Mutations in a nanobody against a bacterial TetR family regulator

The site on this bacterial TetR family transcriptional regulator posed a problem of polar recognition. Its largely helical surface mixed many carboxylates with arginines and hydrophobic side chains, and a binder covering charged groups must compensate for the water it displaces.

The target sequence was: MRLRGQKTTYHHGDLRRGLMEAAMTLIDIRGRHALTMREAARRAGVSEAAPYRHFANLDELLGAVAIEGYEILIDDLEAVGSAKAVRETYLAFARDFPGRYELMFGRLGDRKSATKRKRLAAEVAELTERAGGLAALHGEASLALAGLTP

The starting nanobody (VHH) sequence was: QVQLVESGGGLVQAGGSLRLSCAASRRDFSKLYFAWFRQAPGKEREFVAKIGRGGRLITYGDSVKGRFTISRDNAEYLVYLQMDSLKPEDTAVYYCAAPTRNYGGTGPESFDYWGQGTQVTVSS

This is the structural model for those sequences.
């Protein structure tokens, strides 16, 4: 059980993945502002110094989380075949993972991941063309997340 | 309530191959991420592989990379684990598992649904 201050069980030999899992979960529950390198370490059950072996700073961790968010969304979109199902899948991702969704489409300082993030965003745009396109779906998702749709 | 049923286990010689299958209910299959775990006697469950809904997002455990292949057939509602170049240390009960919330980590605590397992025994 991973509730309020409890440590996530870290699997031996995979600290990088443990940090990613902790970060994604925290961001979706409490937003990106709750994430620090210290909090990621605490949730992964490691020393405050250990995350720096894998990520130079918070921006690198955020960039990695955004990349994984894109890869998950792309994989989900590839699982369905109709324009209706693509639209539903996209909107469900945003609704179910609001923090990582906002991170993926927000401003990120991590230059190391920028080229890959741009490429993955273009792939999402291609997969959503038959469902009205990325801009339309992003607008709809953003309005829904802000509580501005009926 | 997701039901997972593994099959395809058995006895095989070292160096041989075996393919495991995991069946899931039709209603839930396309919504699920799947994983394989294994447990040898006296050891903790070990992550083997996981696969995303579209079948391209794949993670392998270090001990099986290059020898095992996870895949899914969304039309037949099956997940597979192709195990090649089998070694005696691959002997274990193999479990199919699924989470409810995300593609997530590789720990057993990330997975809410488990099959009953299928025995794989690799002899010298």
């Amino acid at each position: 059980m991973r509730l309020r201050g409890q440590k996530t069980t870290y699997h031996h030999g995979d600290l990088r993945r443990g940090l990613m899992e902790a970060a994604m979960t925290l961001i979706d529950i409490r937003g990106r502002h709750a994430l620090t390198m210290r909090e990621a370490a605490r949730r992964a059950g490691v020393s405050e110094a250990a995350p720096y072996r894998h990520f130079a700073n918070l921006d690198e961790l955020l960039g990695a989380v955004a990349i994984e968010g894109y890869e998950i969304l792309i994989d989900d979109l590839e699982a369905v075949g109709s324009a209706k199902a693509v639209r539903e899948t996209y909107l469900a991702f945003a609704r179910d993972f609001p923090g990582r969704y906002e991170l993926m489409f927000g401003r990120l300082g991590d230059r190391k991941s920028a080229t890959k993030r741009k490429r993955l965003a273009a792939e999402v745009a291609e997969l959503t063309e038959r469902a009205g396109g990325l801009a339309a779906l992003h607008g709809e998702a953003s309005l829904a997340l802000a509580g501005l749709t009926p | 309530q997701v039901q997972l049923v593994e099959s395809g286990g058995g006895l095989v010689q070292a160096g041989g191959s075996l393919r495991l299958s995991c069946a899931a209910s039709r209603r839930d299959f396309s919504k699920l991420y799947f994983a394989w775990f294994r447990q040898a006697p006296g050891k903790e469950r070990e992550f083997v592989a996981k696969i995303g809904r579209g079948g391209r997002l794949i993670t392998y455990g270090d001990s099986v990379k290059g020898r095992f292949t996870i895949s899914r057939d969304n039309a037949e509602y099956l997940v597979y684990l192709q195990m090649d170049s089998l070694k005696p240390e691959d002997t274990a009960v193999y479990y199919c598992a699924a989470p409810t919330r995300n593609y997530g980590g590789t720990g057993p605590e990330s997975f809410d649904y488990w099959g009953q397992g299928t025995q794989v025994t690799v002899s010298s």

Residues are numbered sequentially along each chain, without an antibody numbering scheme. All structures and outcomes were computational predictions, untested by experiment. Each mutant was made from and compared with the best design so far, called the working design.

When G55R/L57P/G105R was introduced, the nanobody was predicted to bind far worse. In CDR2, L57 had rested against target E71, I72 and D75, with a backbone hydrogen bond to D75. G55 had grazed target D75, and G105 in CDR3 had grazed target E21. The mutant could not be placed reliably. Proline lacks an amide hydrogen and may have disrupted backbone bonding, but its effect could not be separated from that of the arginines.

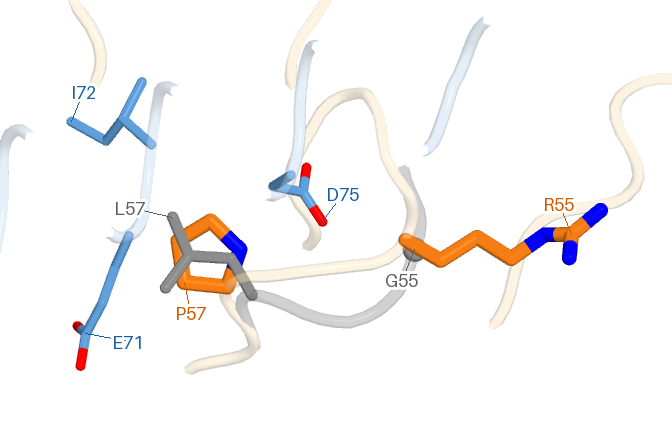
L57P and G55R overlaid on the earlier pose near target E71, I72 and D75, with old side chains gray, new ones orange and target residues blue. Dashes in these pictures mark polar contacts in a single prediction; the text goes by what most predictions agree on, which may be fewer bonds.

What R53H did to predicted binding was weaken it. R53 in CDR2 had formed a backbone hydrogen bond to target D75, and the histidine mutant had no dependable pose. Losing a positive charge beside an acidic helix may have contributed.

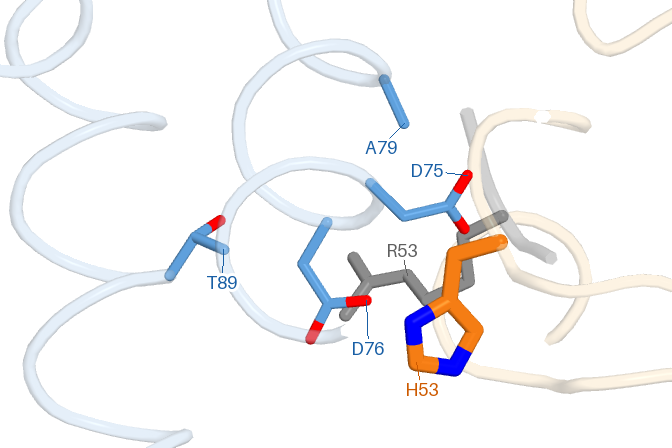
R53H beside target D75, D76, A79 and T89.

With L57Y, modelled binding improved. The tyrosine kept leucine's contacts with target E71, I72 and D75, including the backbone bond, and added packing and a hydrogen bond with target E68. Its ring probably preserved the nonpolar contact while carrying a hydroxyl out to the carboxylate. The pose shifted, bringing binder D62 against target D14 and binder T106 against target E21. This mutant became the working design.

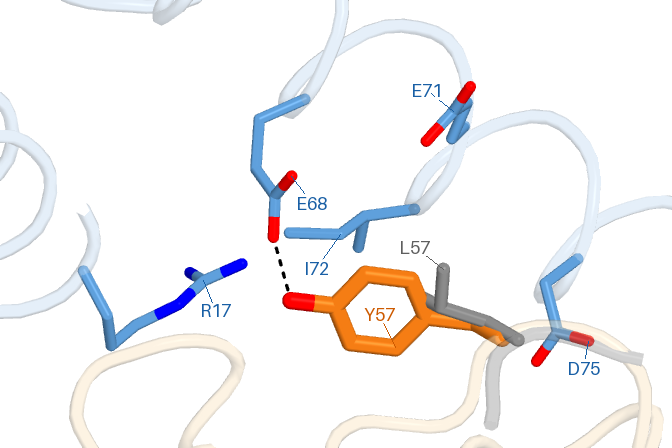
L57Y among target R17, E68, E71, I72 and D75.

Once the binder acquired R101I, the complex was predicted to be far less stable. R101 in CDR3 had formed a salt bridge with target D96, despite lying near the like-charged target R95. Isoleucine could not replace that ion pair, a plausible reason why no convincing binding mode emerged.

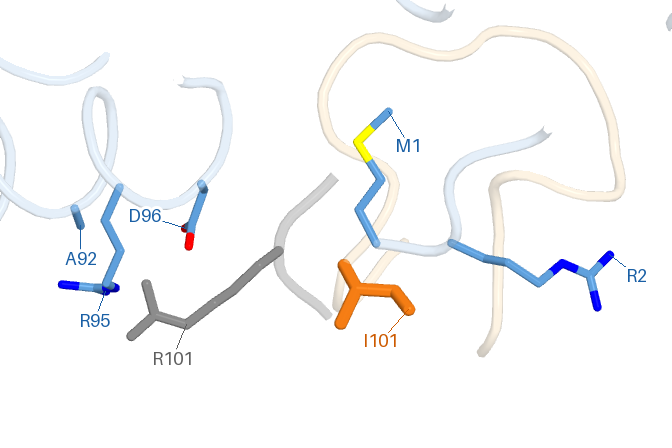
R101I overlaid on the earlier pose near target R95 and D96.

The computed outcome of G52E was a large loss of binding. G52 in CDR2 had lightly touched target D75, and the mutant's placement was uncertain. Glutamate added bulk and negative charge beside that carboxylate, where there may have been little room for a side chain.

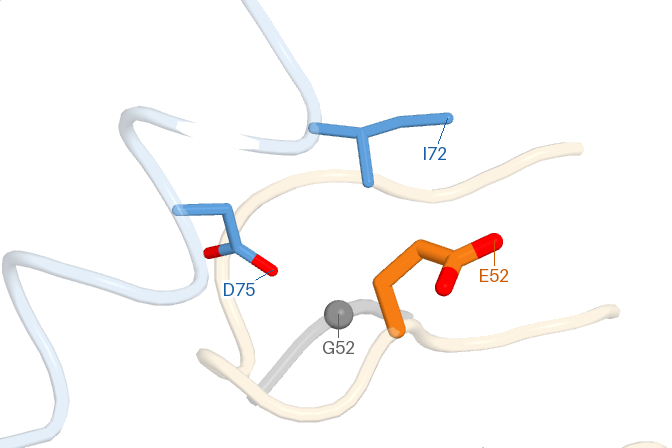
G52E beside target I72 and D75.

G54S/Y57F/Y103R was tried, and predicted binding dropped sharply. G54 had made a backbone hydrogen bond to target D75, Y57 had bonded to target E68, and Y103 in CDR3 had lain against target I72 and F97. No reliable pose remained. The mutant gave up a flexible glycine, a hydroxyl and an aromatic contact at once, so no single cause could be assigned.

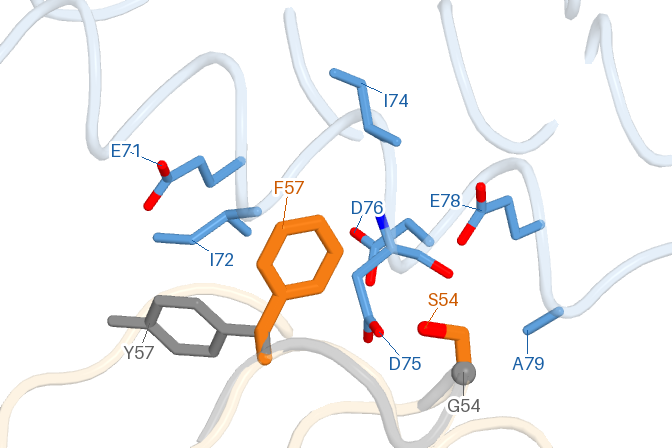
Y57F and G54S overlaid on the earlier pose near target E71, I72, D75 and E78.

When G52R/T59I was made, the binder was expected to bind far worse. In place of glycine's faint contact with target D75, R52 pressed against target I72 and D75 and formed a salt bridge with D76. I59 packed against target R17, which threonine had only brushed. These apparently favorable contacts did not explain the loss. Together with G52E, the result suggested that position 52 needed to stay small, although T59I may have contributed.

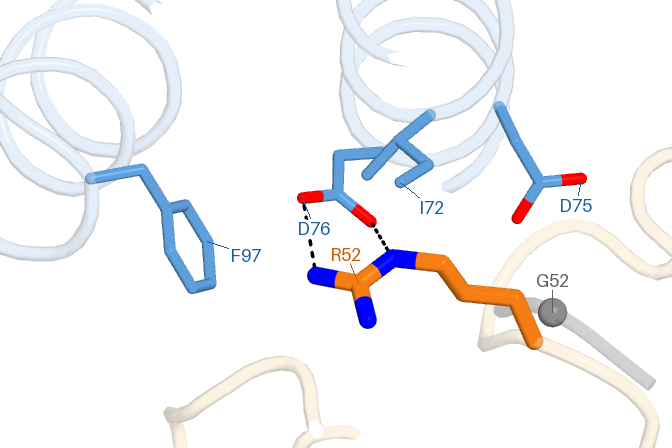
G52R among target I72, D75, D76 and F97.

The effect of Y103F was to weaken predicted binding. Phenylalanine lay against target I72 and F97 as tyrosine had, and binder R53 gained a salt bridge with target D76. The contacts left the decline unexplained, though the substitution pointed to a role for the hydroxyl.

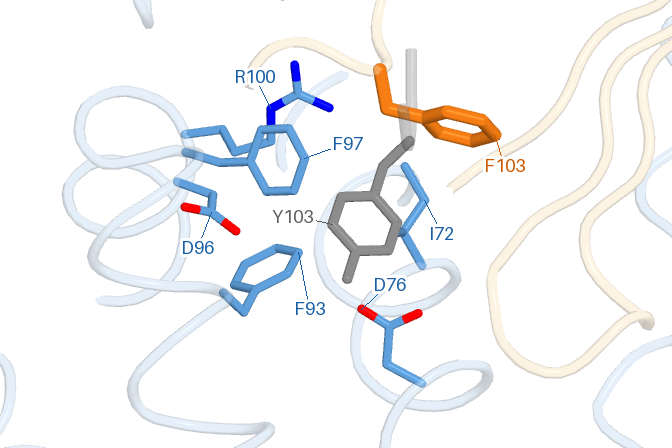
Y103F near target I72, D76, F97 and R100.

With G55Y/Y103W, modelled binding weakened greatly. In the working design, G55 made a backbone hydrogen bond to target D75, and Y103 met target I72 and F97. The mutant found no well-defined position. Either larger side chain could have crowded the interface.

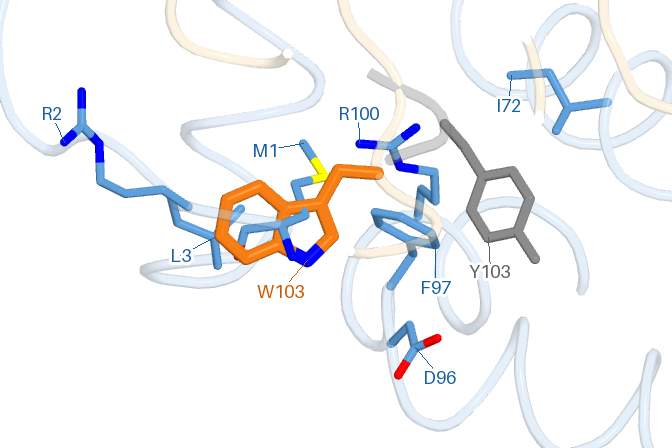
Y103W overlaid on the earlier pose near target I72, D96, F97 and R100.

When the binder acquired R53W, the computed complex became far less stable. The backbone bond from position 53 to target D75 could no longer be assessed, because the pose was unreliable. Both histidine and tryptophan had replaced a flexible cation with a ring, suggesting that arginine's charge or shape suited this acidic stretch.

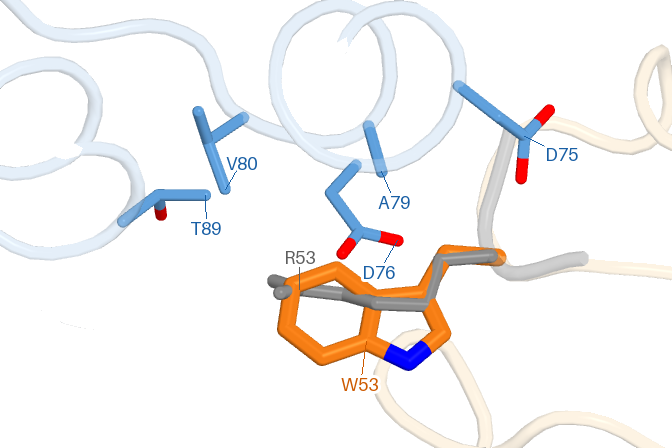
R53W beside target D75, D76, A79, V80 and T89.

The outcome of Y33F was a predicted loss of binding. Y33 in CDR1 had lightly touched target I72 and D76, whereas phenylalanine reached only I72. Binder T106 also lost its backbone hydrogen bond to target E21. The tyrosine had hydrogen-bonded to target D76 in the starting design, so its hydroxyl probably remained useful there.

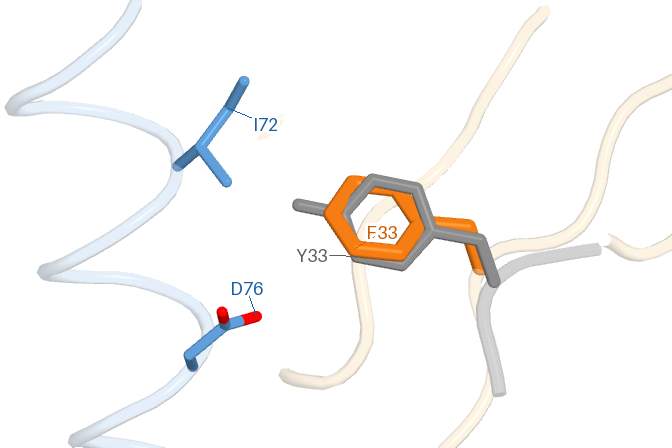
Y33F beside target I72 and D76.

G105D was tried, and binding fell in the model. Where glycine had made only glancing contact with target E21, aspartate placed a second carboxylate close by. Repulsion between the two was the likely cause.

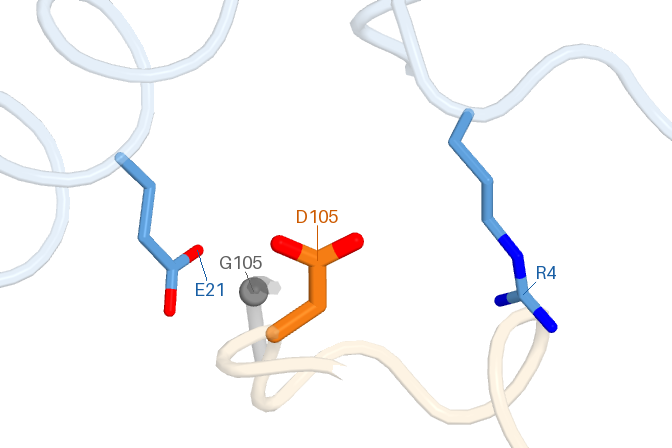
G105D near target R4 and E21.

When S110Y was introduced, the nanobody was predicted to bind better. S110 in CDR3 had made no consistent target contact, but tyrosine hydrogen-bonded to target T25, apparently spanning a gap too wide for serine. Binder Y103 also gained a backbone hydrogen bond to target R100. S110Y joined L57Y in the working design.

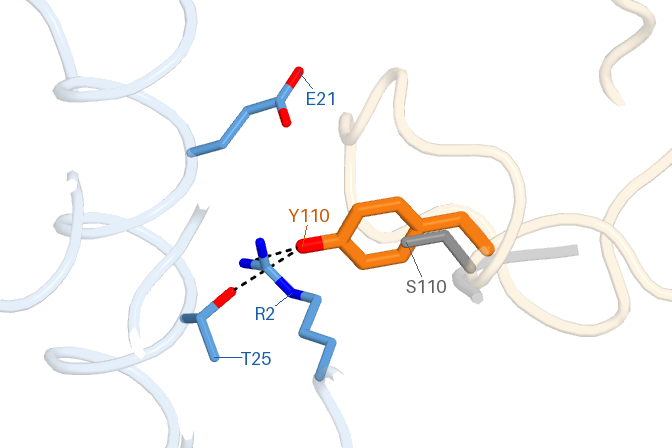
S110Y near target R2, E21 and T25.

What G105Q/T106S did to modelled binding was strengthen it. Unlike glycine, Q105 packed against target E21 and hydrogen-bonded to its backbone and to target T25. S106 kept threonine's hydrogen bonds to target E21 but packed against target Y10 instead. Binder K50 gained a salt bridge with target E21 while approaching the like-charged target R17. A neutral amide plausibly suited position 105 better than aspartate had, although neither mutation was tested alone. Both were carried forward.

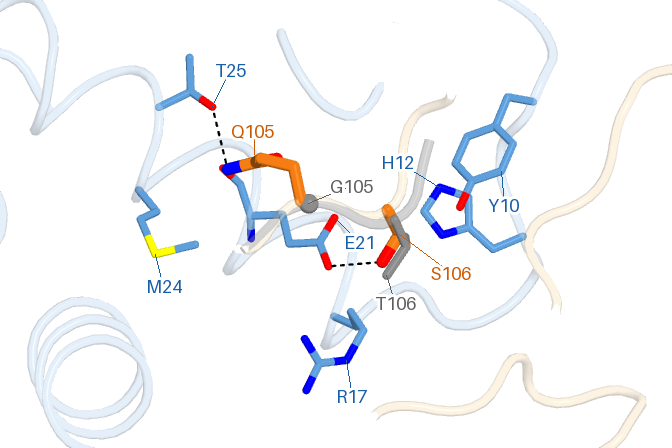
G105Q and T106S near target Y10, R17, E21 and T25.

With P99T/N102S/S106T, predicted binding improved. Position 99 made no persistent target contact before or after. N102 had only skimmed target I72, D76, F97 and R100, whereas the smaller S102 hydrogen-bonded to D76, lay against F97 and made a backbone bond to R100. Restored T106 kept the hydrogen bonds to target E21 and packed against it again, leaving target Y10.

Elsewhere in this mutant, target D76 gained packing from binder Y33 and a salt bridge from binder R53, and binder Y103 exchanged its backbone bond to target R100 for a hydrogen bond to target R4. Target E21 lost its salt bridge with binder K50 and its backbone bond with binder Q105. Closer engagement of target D76 may have outweighed those losses, but no mutation could be credited individually. All three were retained.

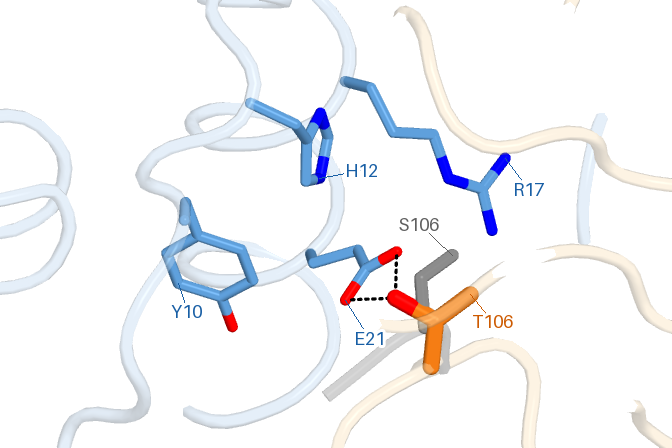
S106T near target Y10, H12, R17 and E21.

The best design overall carried L57Y/P99T/N102S/G105Q/S110Y. It was predicted to bind far better than the starting nanobody, and its interface was modelled with confidence.

Its sequence was: QVQLVESGGGLVQAGGSLRLSCAASRRDFSKLYFAWFRQAPGKEREFVAKIGRGGRYITYGDSVKGRFTISRDNAEYLVYLQMDSLKPEDTAVYYCAATTRSYGQTGPEYFDYWGQGTQVTVSS

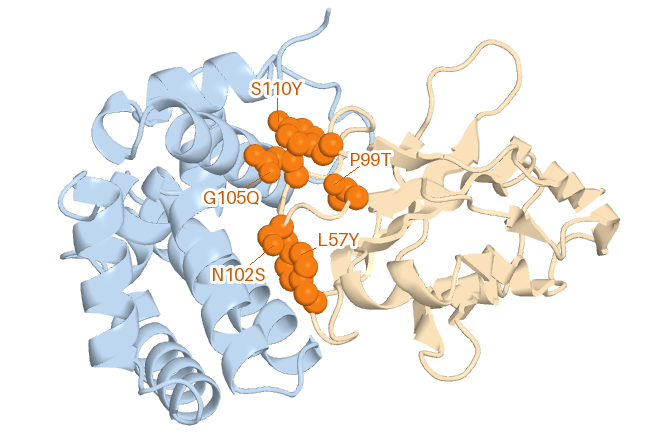
The final complex, with the target pale blue, the binder pale orange and side chains that differ from the start shown as orange spheres.

The predictions favored a binder whose CDR2 backbone, from R53 to Y57, hydrogen-bonded to target D75. Within that loop, they favored glycine at 52, arginine at 53 beside target D76, and tyrosine at 57 reaching target E68. Binder R56, never mutated, paired with target E71, E78 and E123. In the other loops, they favored arginine at 101 for target D96, tyrosine over phenylalanine at 33 and 103, and tyrosine at 110 to reach target T25. Neutral hydrogen-bonding side chains at 102, 105 and 106 suited target D76, T25 and E21, though they were tested only in combination.

The predictions argued against large side chains at binder position 52, a carboxylate at 105, and removal of the arginines at 53 and 101 or the hydroxyls at 33 and 103. Proline at 57 and replacements for glycine at 54 or 55 were also suspect, but appeared only in combined mutants. Overall, the modelled target preferred an undisturbed CDR2 backbone, surrounded by arginines and neutral hydrogen-bond donors that could reach its carboxylates without crowding the interface.